# Mutations in a nanobody designed against a glutaredoxin family protein

The starting design is a 123-residue nanobody that sits against a glutaredoxin family protein from Bacillota, making contact mainly through its CDR3 loop.

Target sequence: MVQLKKVVVYSADYCGFCTKTKEWLTKQKVPFTVLDVTKPEIQDEFIKYNVQGIPLTLITDEKTGQTEQVIGYNLEKLAAALF

Starting nanobody: EVQLVESGGGLVQPGGSLRLSCAASGFTFSSYTMGWFRQAPGQEREFVALIYSDGGSTDYSDSARGRFTISRDNAKNTVYLQMNSLKPEDTGVYFCAAAEAGIFLVNYGSGYWGQGTQVTVSS

Predicted starting complex, target first:
Amino acid sequence: MVQLKKVVVYSADYCGFCTKTKEWLTKQKVPFTVLDVTKPEIQDEFIKYNVQGIPLTLITDEKTGQTEQVIGYNLEKLAAALF
Amino acid sequence: EVQLVESGGGLVQPGGSLRLSCAASGFTFSSYTMGWFRQAPGQEREFVALIYSDGGSTDYSDSARGRFTISRDNAKNTVYLQMNSLKPEDTGVYFCAAAEAGIFLVNYGSGYWGQGTQVTVSS
């Protein structure tokens, strides 16, 4: 199966919901990039999204360039955005 | 309008205990992650404890684990922090925070924050 979505996850290692989100994506065989919010430059990018916390999953449709944001551990919204 | 009002702070000797409370309004309390952060003078706010909406899963900072207990009472829209074996390094302003379910609150996020309650641990 060819995935036409680019997936980025803002995350920290101490975040249980972040771990659950990454584990789910791995089980679904969805490739993703992790951005570690404990690093200052990543934190500066993260705050511009004006969201409550992590994980923040950005899903970009590579055909249209449209990006969906899934805030928090939310498998229903993740599945809807990916599949 | 969302409001978070902390109470229960005070002056306590090392080794003592305090119980903080945070009364919440303006959102569906039972569906929210609640947490406590603290700020010492000249420092950034730091994570202390979170309690998730799933009926009691919790996370603690290393400094809080084993000494502090976070709990919630959904009928009273209140989150608590029981602090035992207090140390001078626990001194600071303690903030209640709230975020939607499934979110791990971060200090620099746009979640909801109370005004804070002062805890001072000193001889």
């Amino acid at each position: 199966m060819v995935q036409l979505k680019k997936v980025v996850v803002y995350s920290a290692d101490y975040c249980g919901f972040c771990t659950k989100t990454k584990e789910w994506l791995t089980k679904q065989k969805v490739p993703f990039t992790v951005l570690d919010v404990t690093k200052p430059e990543i934190q500066d990018e993260f705050i511009k999204y004006n969201v409550q916390g992590i994980p923040l999953t950005l899903i970009t449709d590579e055909k249209t360039g449209q990006t969906e944001q899934v805030i928090g551990y939310n498998l229903e919204k993740l599945a809807a955005a990916l599949f | 309008e969302v409001q978070l009002v902390e109470s229960g702070g005070g002056l306590v000797q090392p080794g003592g205990s305090l119980r903080l409370s945070c009364a919440a309004s303006g959102f569906t309390f039972s569906s929210y992650t609640m947490g406590w952060f603290r700020q010492a003078p000249g420092q950034e706010r730091e994570f202390v404890a979170l309690i998730y909406s799933d009926g009691g899963s919790t996370d603690y900072s290393d400094s809080a684990r084993g000494r502090f207990t976070i709990s919630r009472d959904n009928a009273k829209n209140t989150v608590y922090l029981q602090m035992n074996s207090l140390k001078p390094e626990d001194t600071g302003v303690y903030f209640c925070a709230a975020a939607e379910a499934g979110i791990f609150l971060v200090n620099y996020g746009s979640g909801y924050w109370g005004q804070g309650t002062q805890v001072t641990v000193s001889s």

Numbering runs sequentially along each chain and follows no antibody scheme. In CDR3, Gly102, Ile103 and Phe104 lie along the target's loops, with backbone hydrogen bonds to its Tyr73 and Ile54. Binder Ser110 bonds to the target backbone from Asn50 to Gln52, and binder Tyr108 leans on a helix. From CDR2, Tyr52 meets target Phe17.

Every structure and outcome here is computed rather than measured. Each candidate carries one new binder mutation and is compared with the parent sequence, the best design up to that point.

## L105P

Leu105 in CDR3 only grazes target Gln52. Is the L105P candidate worse at binding than the parent sequence?

No, it is predicted to be better, and L105P is carried forward. Proline merely brushes target Gln52 and Gly53, but its surroundings shift. Binder Val106 gains contact with target Phe46 and a backbone bond to Gln52, framework Phe47 reaches target Tyr14, and binder Tyr108 leaves the helix. Proline probably helps by shaping the loop.

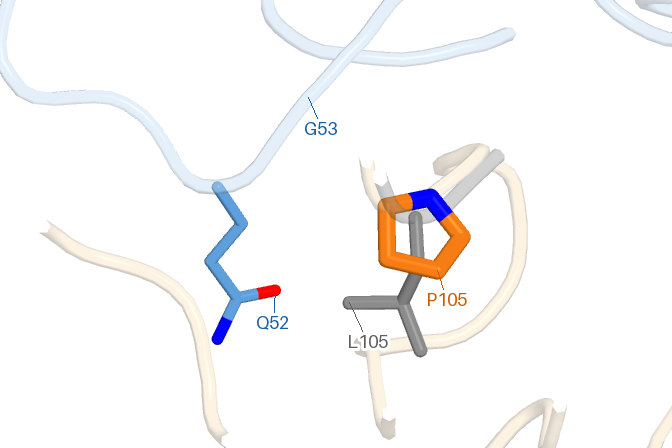
L105P beside target Gln52 and Gly53, with the old side chain gray, the new one orange and target residues blue. Throughout, dashed lines are the polar contacts of just the one model drawn; only those that persist from model to model count as bonds in the text.

## N107P

Asn107 in CDR3 touches target Ile47 and Gln52 and hydrogen-bonds to the backbone of Val51 and Gln52. How does binding shift, if at all, with N107P?

Predicted binding shifts sharply upward, and N107P joins the parent sequence. Proline makes no lasting target contact, and binder Val106 loses its backbone bond. However, binder Asp59 and Tyr108 gain bonds to the backbone of target Gly16 and Val37, respectively. A stiffer loop may seat the whole nanobody better.

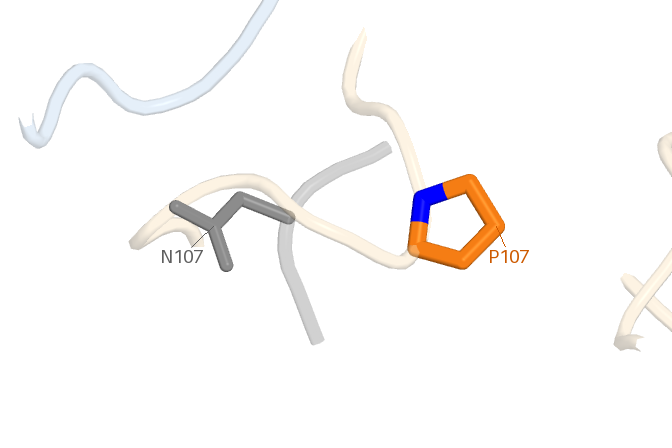
N107P with the old binder laid onto the new pose and no target residue close enough to draw.

## F104W

Phe104 in CDR3 nestles among target Tyr14, Cys15 and Ile54. Would F104W bind better or worse than the parent sequence?

Worse; predicted binding drops. Tryptophan keeps those contacts and reaches target Gly16, which loses its bond from binder Asp59. The larger ring may crowd the site.

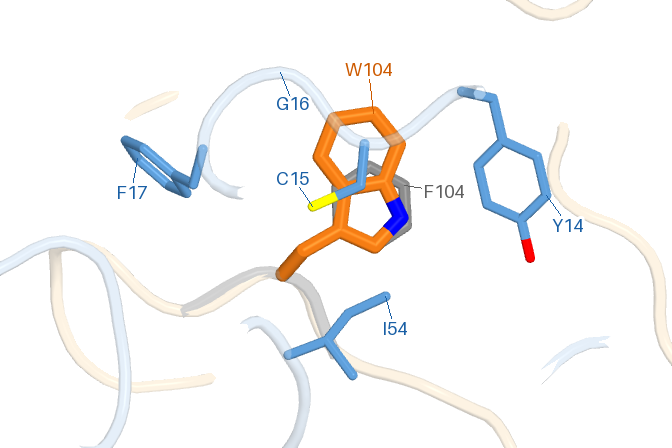
F104W among target Tyr14, Cys15, Gly16, Phe17 and Ile54.

## F104Y

F104Y adds a hydroxyl to the same ring beside target Tyr14, Cys15 and Ile54. What is the verdict?

Unfavorable: weaker predicted binding, so Phe104 stays. Tyrosine adds a bond to the backbone of target Tyr14 and contact with Phe17, so the contacts do not explain the loss. Burying a polar hydroxyl may cost more than the bond repays.

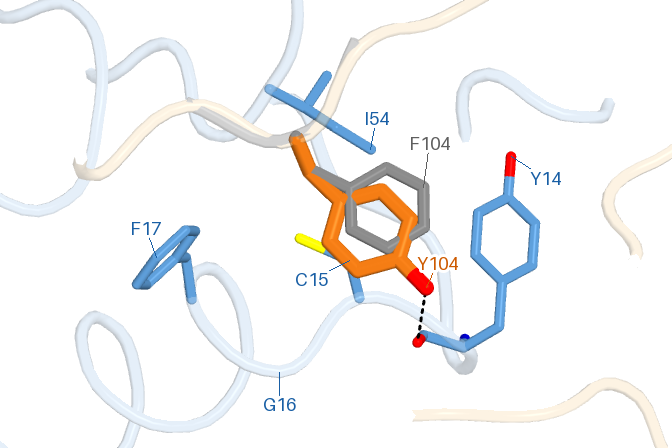
F104Y among target Tyr14, Cys15, Gly16, Phe17 and Ile54.

## S110V

The side chain of Ser110 in CDR3 hydrogen-bonds to the backbone of target Asn50, Val51 and Gln52. Does S110V tighten or loosen the modelled complex?

It loosens it. Valine touches target Asn50 and Val51, and its backbone pairs with Val51 and Gln52. These contacts apparently cannot replace the bonds of serine's hydroxyl.

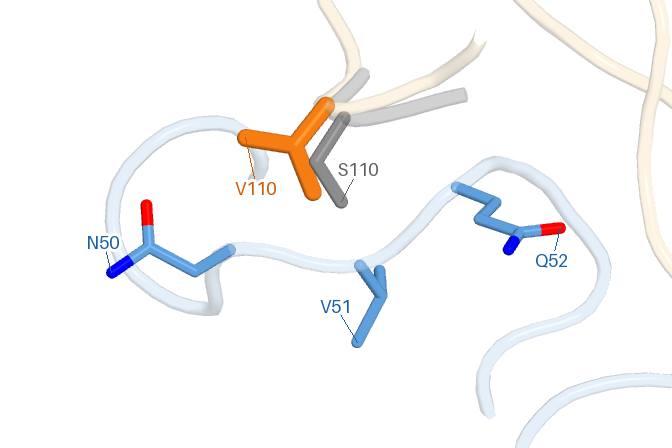
S110V beside target Asn50, Val51 and Gln52.

## V106S

Val106 in CDR3 rests against target Phe46 and Ile54. In what direction, if any, does V106S move binding?

Predicted binding stays about level, and the parent sequence keeps valine. Serine trades the hydrophobic contacts for a backbone bond to target Gln52, which loses its bond from binder Ser110. Binder Tyr108 switches its hydrogen bond from target Val37 to Gln43. The gains and losses seem to cancel.

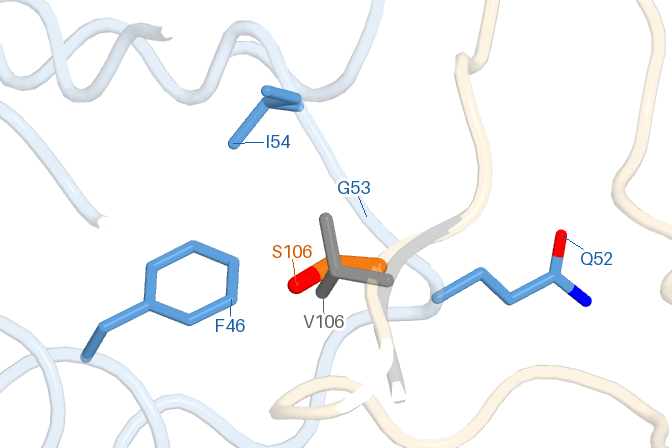
V106S near target Phe46, Gln52, Gly53 and Ile54.

## P105E

Binder Pro105 has only glancing contact with target Gln52 and Gly53. Is the P105E candidate worse at binding than the parent sequence?

Yes, it is predicted to be far worse. It cannot be placed reliably on the target, so its contacts are unknown. Losing proline's backbone restraint is a plausible cause, perhaps compounded by the added charge.

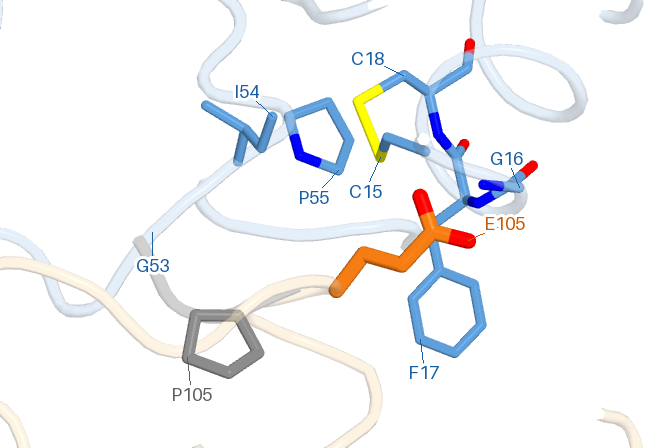
P105E laid onto the earlier design's pose, near target Cys15 to Cys18 and Gly53 to Pro55.

## Y108G

Tyr108 in CDR3 bonds to the backbone of target Val37 and lies against Gln43, Phe46 and Ile47 of the target's helix. How does binding shift, if at all, with Y108G?

It shifts upward in the prediction, and Y108G is kept. Glycine only skims target Gln43 and Ile47, while the backbone of binder Pro107 gains a hydrogen bond to that glutamine. Removing the bulky ring may let the loop settle more comfortably beside the helix.

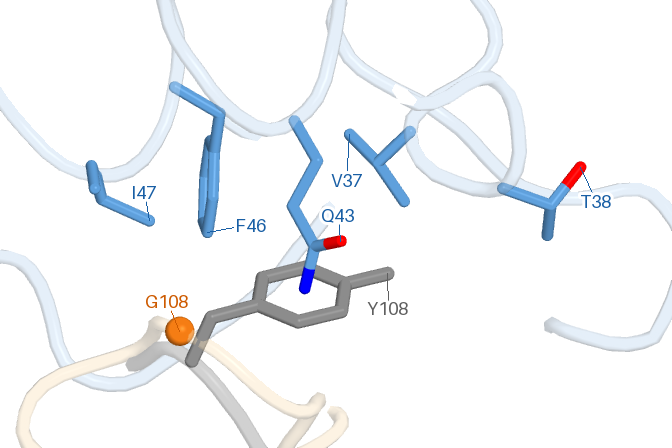
Y108G near target Val37, Thr38, Gln43, Phe46 and Ile47.

## D59H

Asp59 in CDR2 hydrogen-bonds to the backbone of target Gly16. Would D59H bind better or worse than the parent sequence?

Much worse; predicted binding falls steeply. Histidine bonds to the backbone of target Tyr14 instead, and binder Tyr52 also loses a bond to target Gly16. That glycine lies at the start of a helix, where exposed backbone NH groups likely prefer a negative carboxylate.

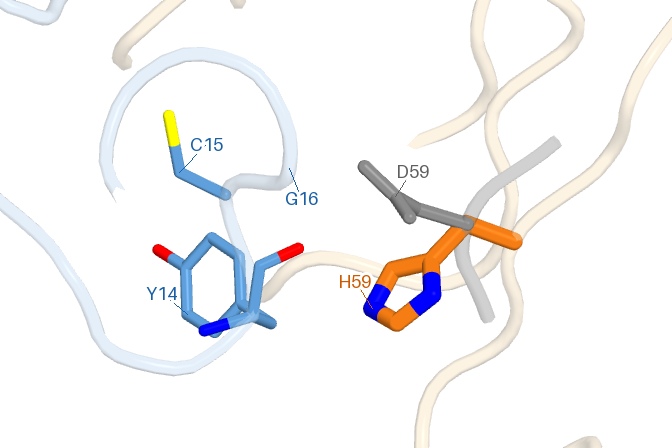
D59H beside target Tyr14, Cys15 and Gly16.

## S110Y

Binder Ser110 holds its hydroxyl against the target backbone from Asn50 to Gln52. What is the verdict on S110Y?

Strongly unfavorable: much weaker predicted binding. Tyrosine lies along the same stretch without the side-chain hydrogen bonds, probably because its hydroxyl sits too far out. A new backbone bond between binder Gly111 and target Gln52 does not make up the difference.

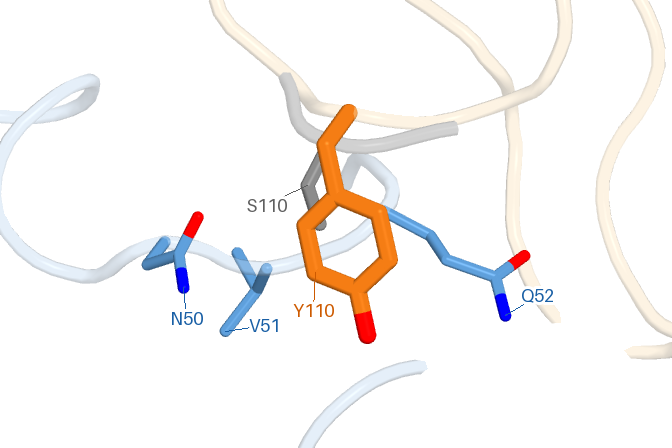
S110Y beside target Asn50, Val51 and Gln52.

## V106P

Binder Val106, flanked by prolines, contacts target Phe46 and Ile54. Does V106P tighten or loosen the modelled complex?

It loosens it greatly, and no dependable binding arrangement emerges. Since serine is tolerated here, losing valine's contacts is an unlikely explanation. Another proline may force the backbone into an unsuitable shape.

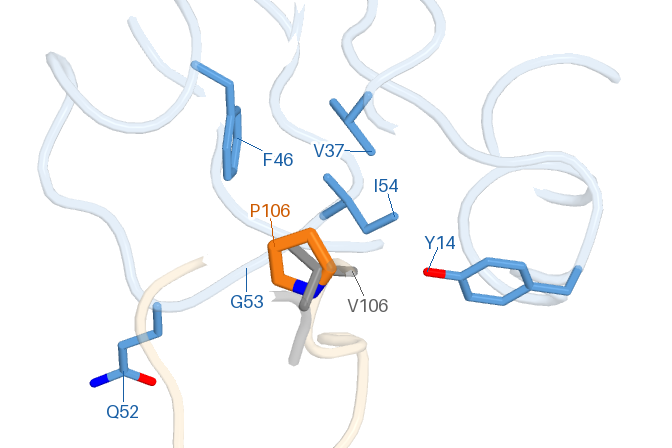
V106P near target Tyr14, Val37, Phe46 and Gln52 to Ile54.

## G111V

Gly111 in CDR3 makes faint contact with target Gln52. In what direction, if any, does G111V move binding?

Far downward, by the prediction. Valine finds no stable partner, and binder Tyr52 loses its bond to target Gly16. The contacts explain little, but the loop may need glycine's small size or backbone freedom here.

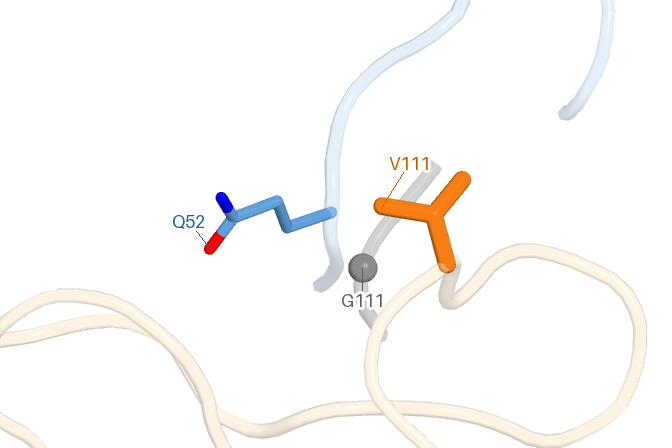
G111V beside target Gln52.

## S110G

S110G removes the binder side chain that bonds to target Asn50, Val51 and Gln52. Is this candidate worse at binding than the parent sequence?

Yes, its computed binding is far worse. Glycine retains only the backbone pairing with target Val51, and binder Ala99 loses contact with target Gln52. Together with valine and tyrosine, this points to a need for a precisely placed hydroxyl.

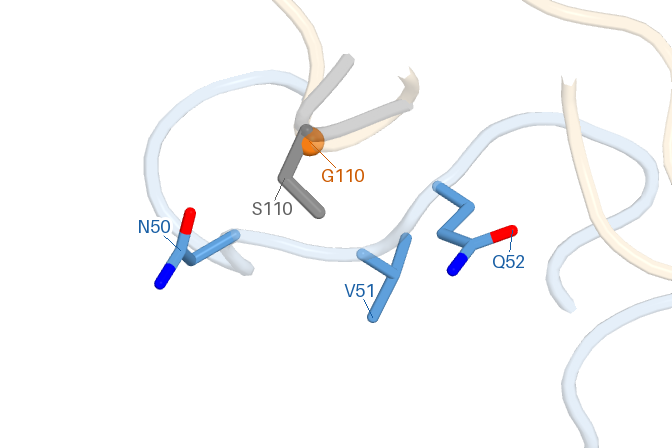
S110G beside target Asn50, Val51 and Gln52.

## P105Y

Binder Pro105 sits lightly against target Gln52 and Gly53. How does binding shift, if at all, with P105Y?

Predicted binding shifts steeply downward, and the nanobody's placement becomes uncertain. Leucine, glutamate and tyrosine all trail proline despite their different chemistry, which suggests that backbone shape matters most here.

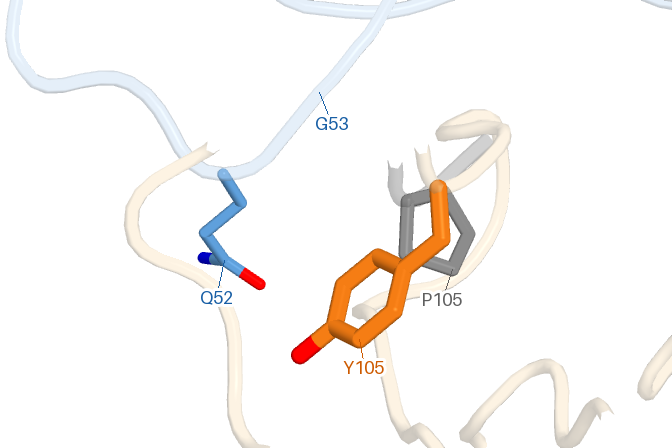
P105Y near target Gln52 and Gly53.

## G102V

Gly102 in CDR3 pairs its backbone with that of target Tyr73. Would G102V bind better or worse than the parent sequence?

Worse; binding is expected to drop. Valine keeps the bond and adds contact with target Phe17 and Tyr73, so the contacts offer no explanation. Its branched side chain may strain the loop.

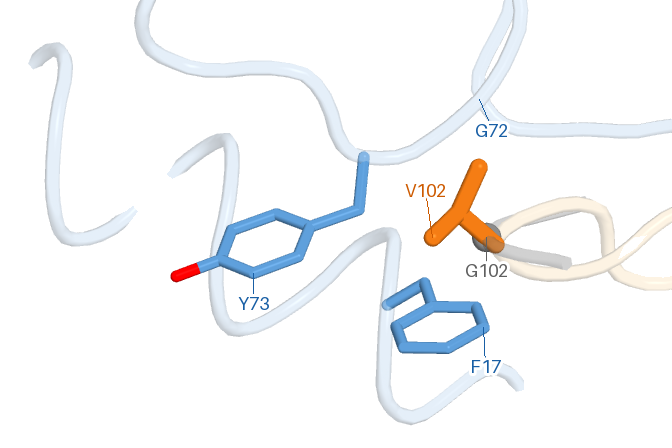
G102V near target Phe17, Gly72 and Tyr73.

## Y52S

Tyr52 in CDR2 lies against target Phe17 and bonds to the backbone of target Gly16. What is the verdict on Y52S?

Favorable: stronger predicted binding, and Y52S is carried forward. Serine gives up the bond and scarcely reaches target Phe17, so new contacts do not account for the gain. A smaller residue may relieve crowding.

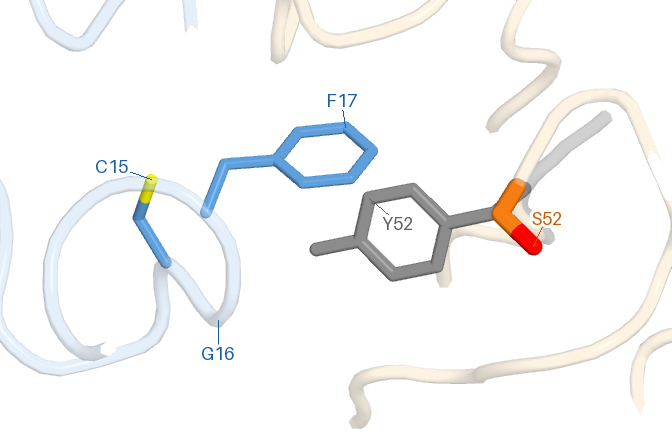
Y52S beside target Cys15, Gly16 and Phe17.

## L105P, N107P, Y108G and Y52S together

The best design of the series carries these four mutations. It is predicted to bind far better than the starting nanobody, and its interface is modelled with confidence.

Final sequence: EVQLVESGGGLVQPGGSLRLSCAASGFTFSSYTMGWFRQAPGQEREFVALISSDGGSTDYSDSARGRFTISRDNAKNTVYLQMNSLKPEDTGVYFCAAAEAGIFPVPGGSGYWGQGTQVTVSS

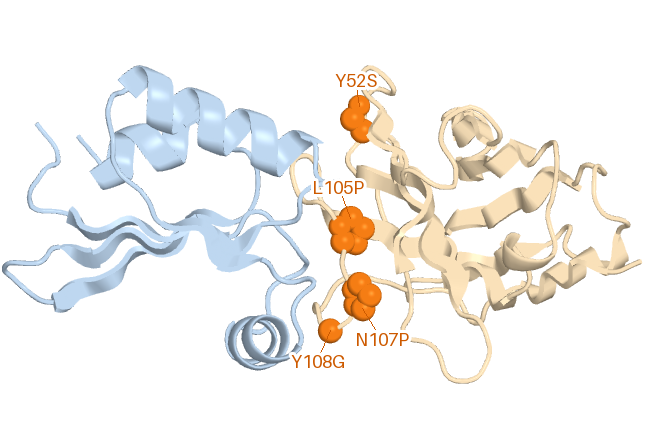
The whole final complex, with the target pale blue, the binder pale orange and the side chains that differ from the start as orange spheres.

What does this target want from a binder? The predictions favor a CDR3 that pairs with the exposed backbone of the target's loops: binder Gly102 with target Tyr73, Phe104 with target Ile54, and Ser110 with target Val51. Binder position 104 does best with a plain phenyl ring, and position 110 with serine's short hydroxyl side chain. Outside CDR3, Asp59 is strongly preferred over histidine opposite target Gly16. Binder Phe47, Ala99, Glu100 and Ile103 also make contact, though no candidate tests them.

Around these anchors, the predictions favor shape over extra contact: proline at binder positions 105 and 107, glycine at 102, 108 and 111, and a small serine at 52. Position 106 accepts valine or serine. They argue against proline at 106, a larger ring at 104, replacing Pro105 or Ser110, and adding bulk at the glycines, even where a bigger side chain touches more of the target.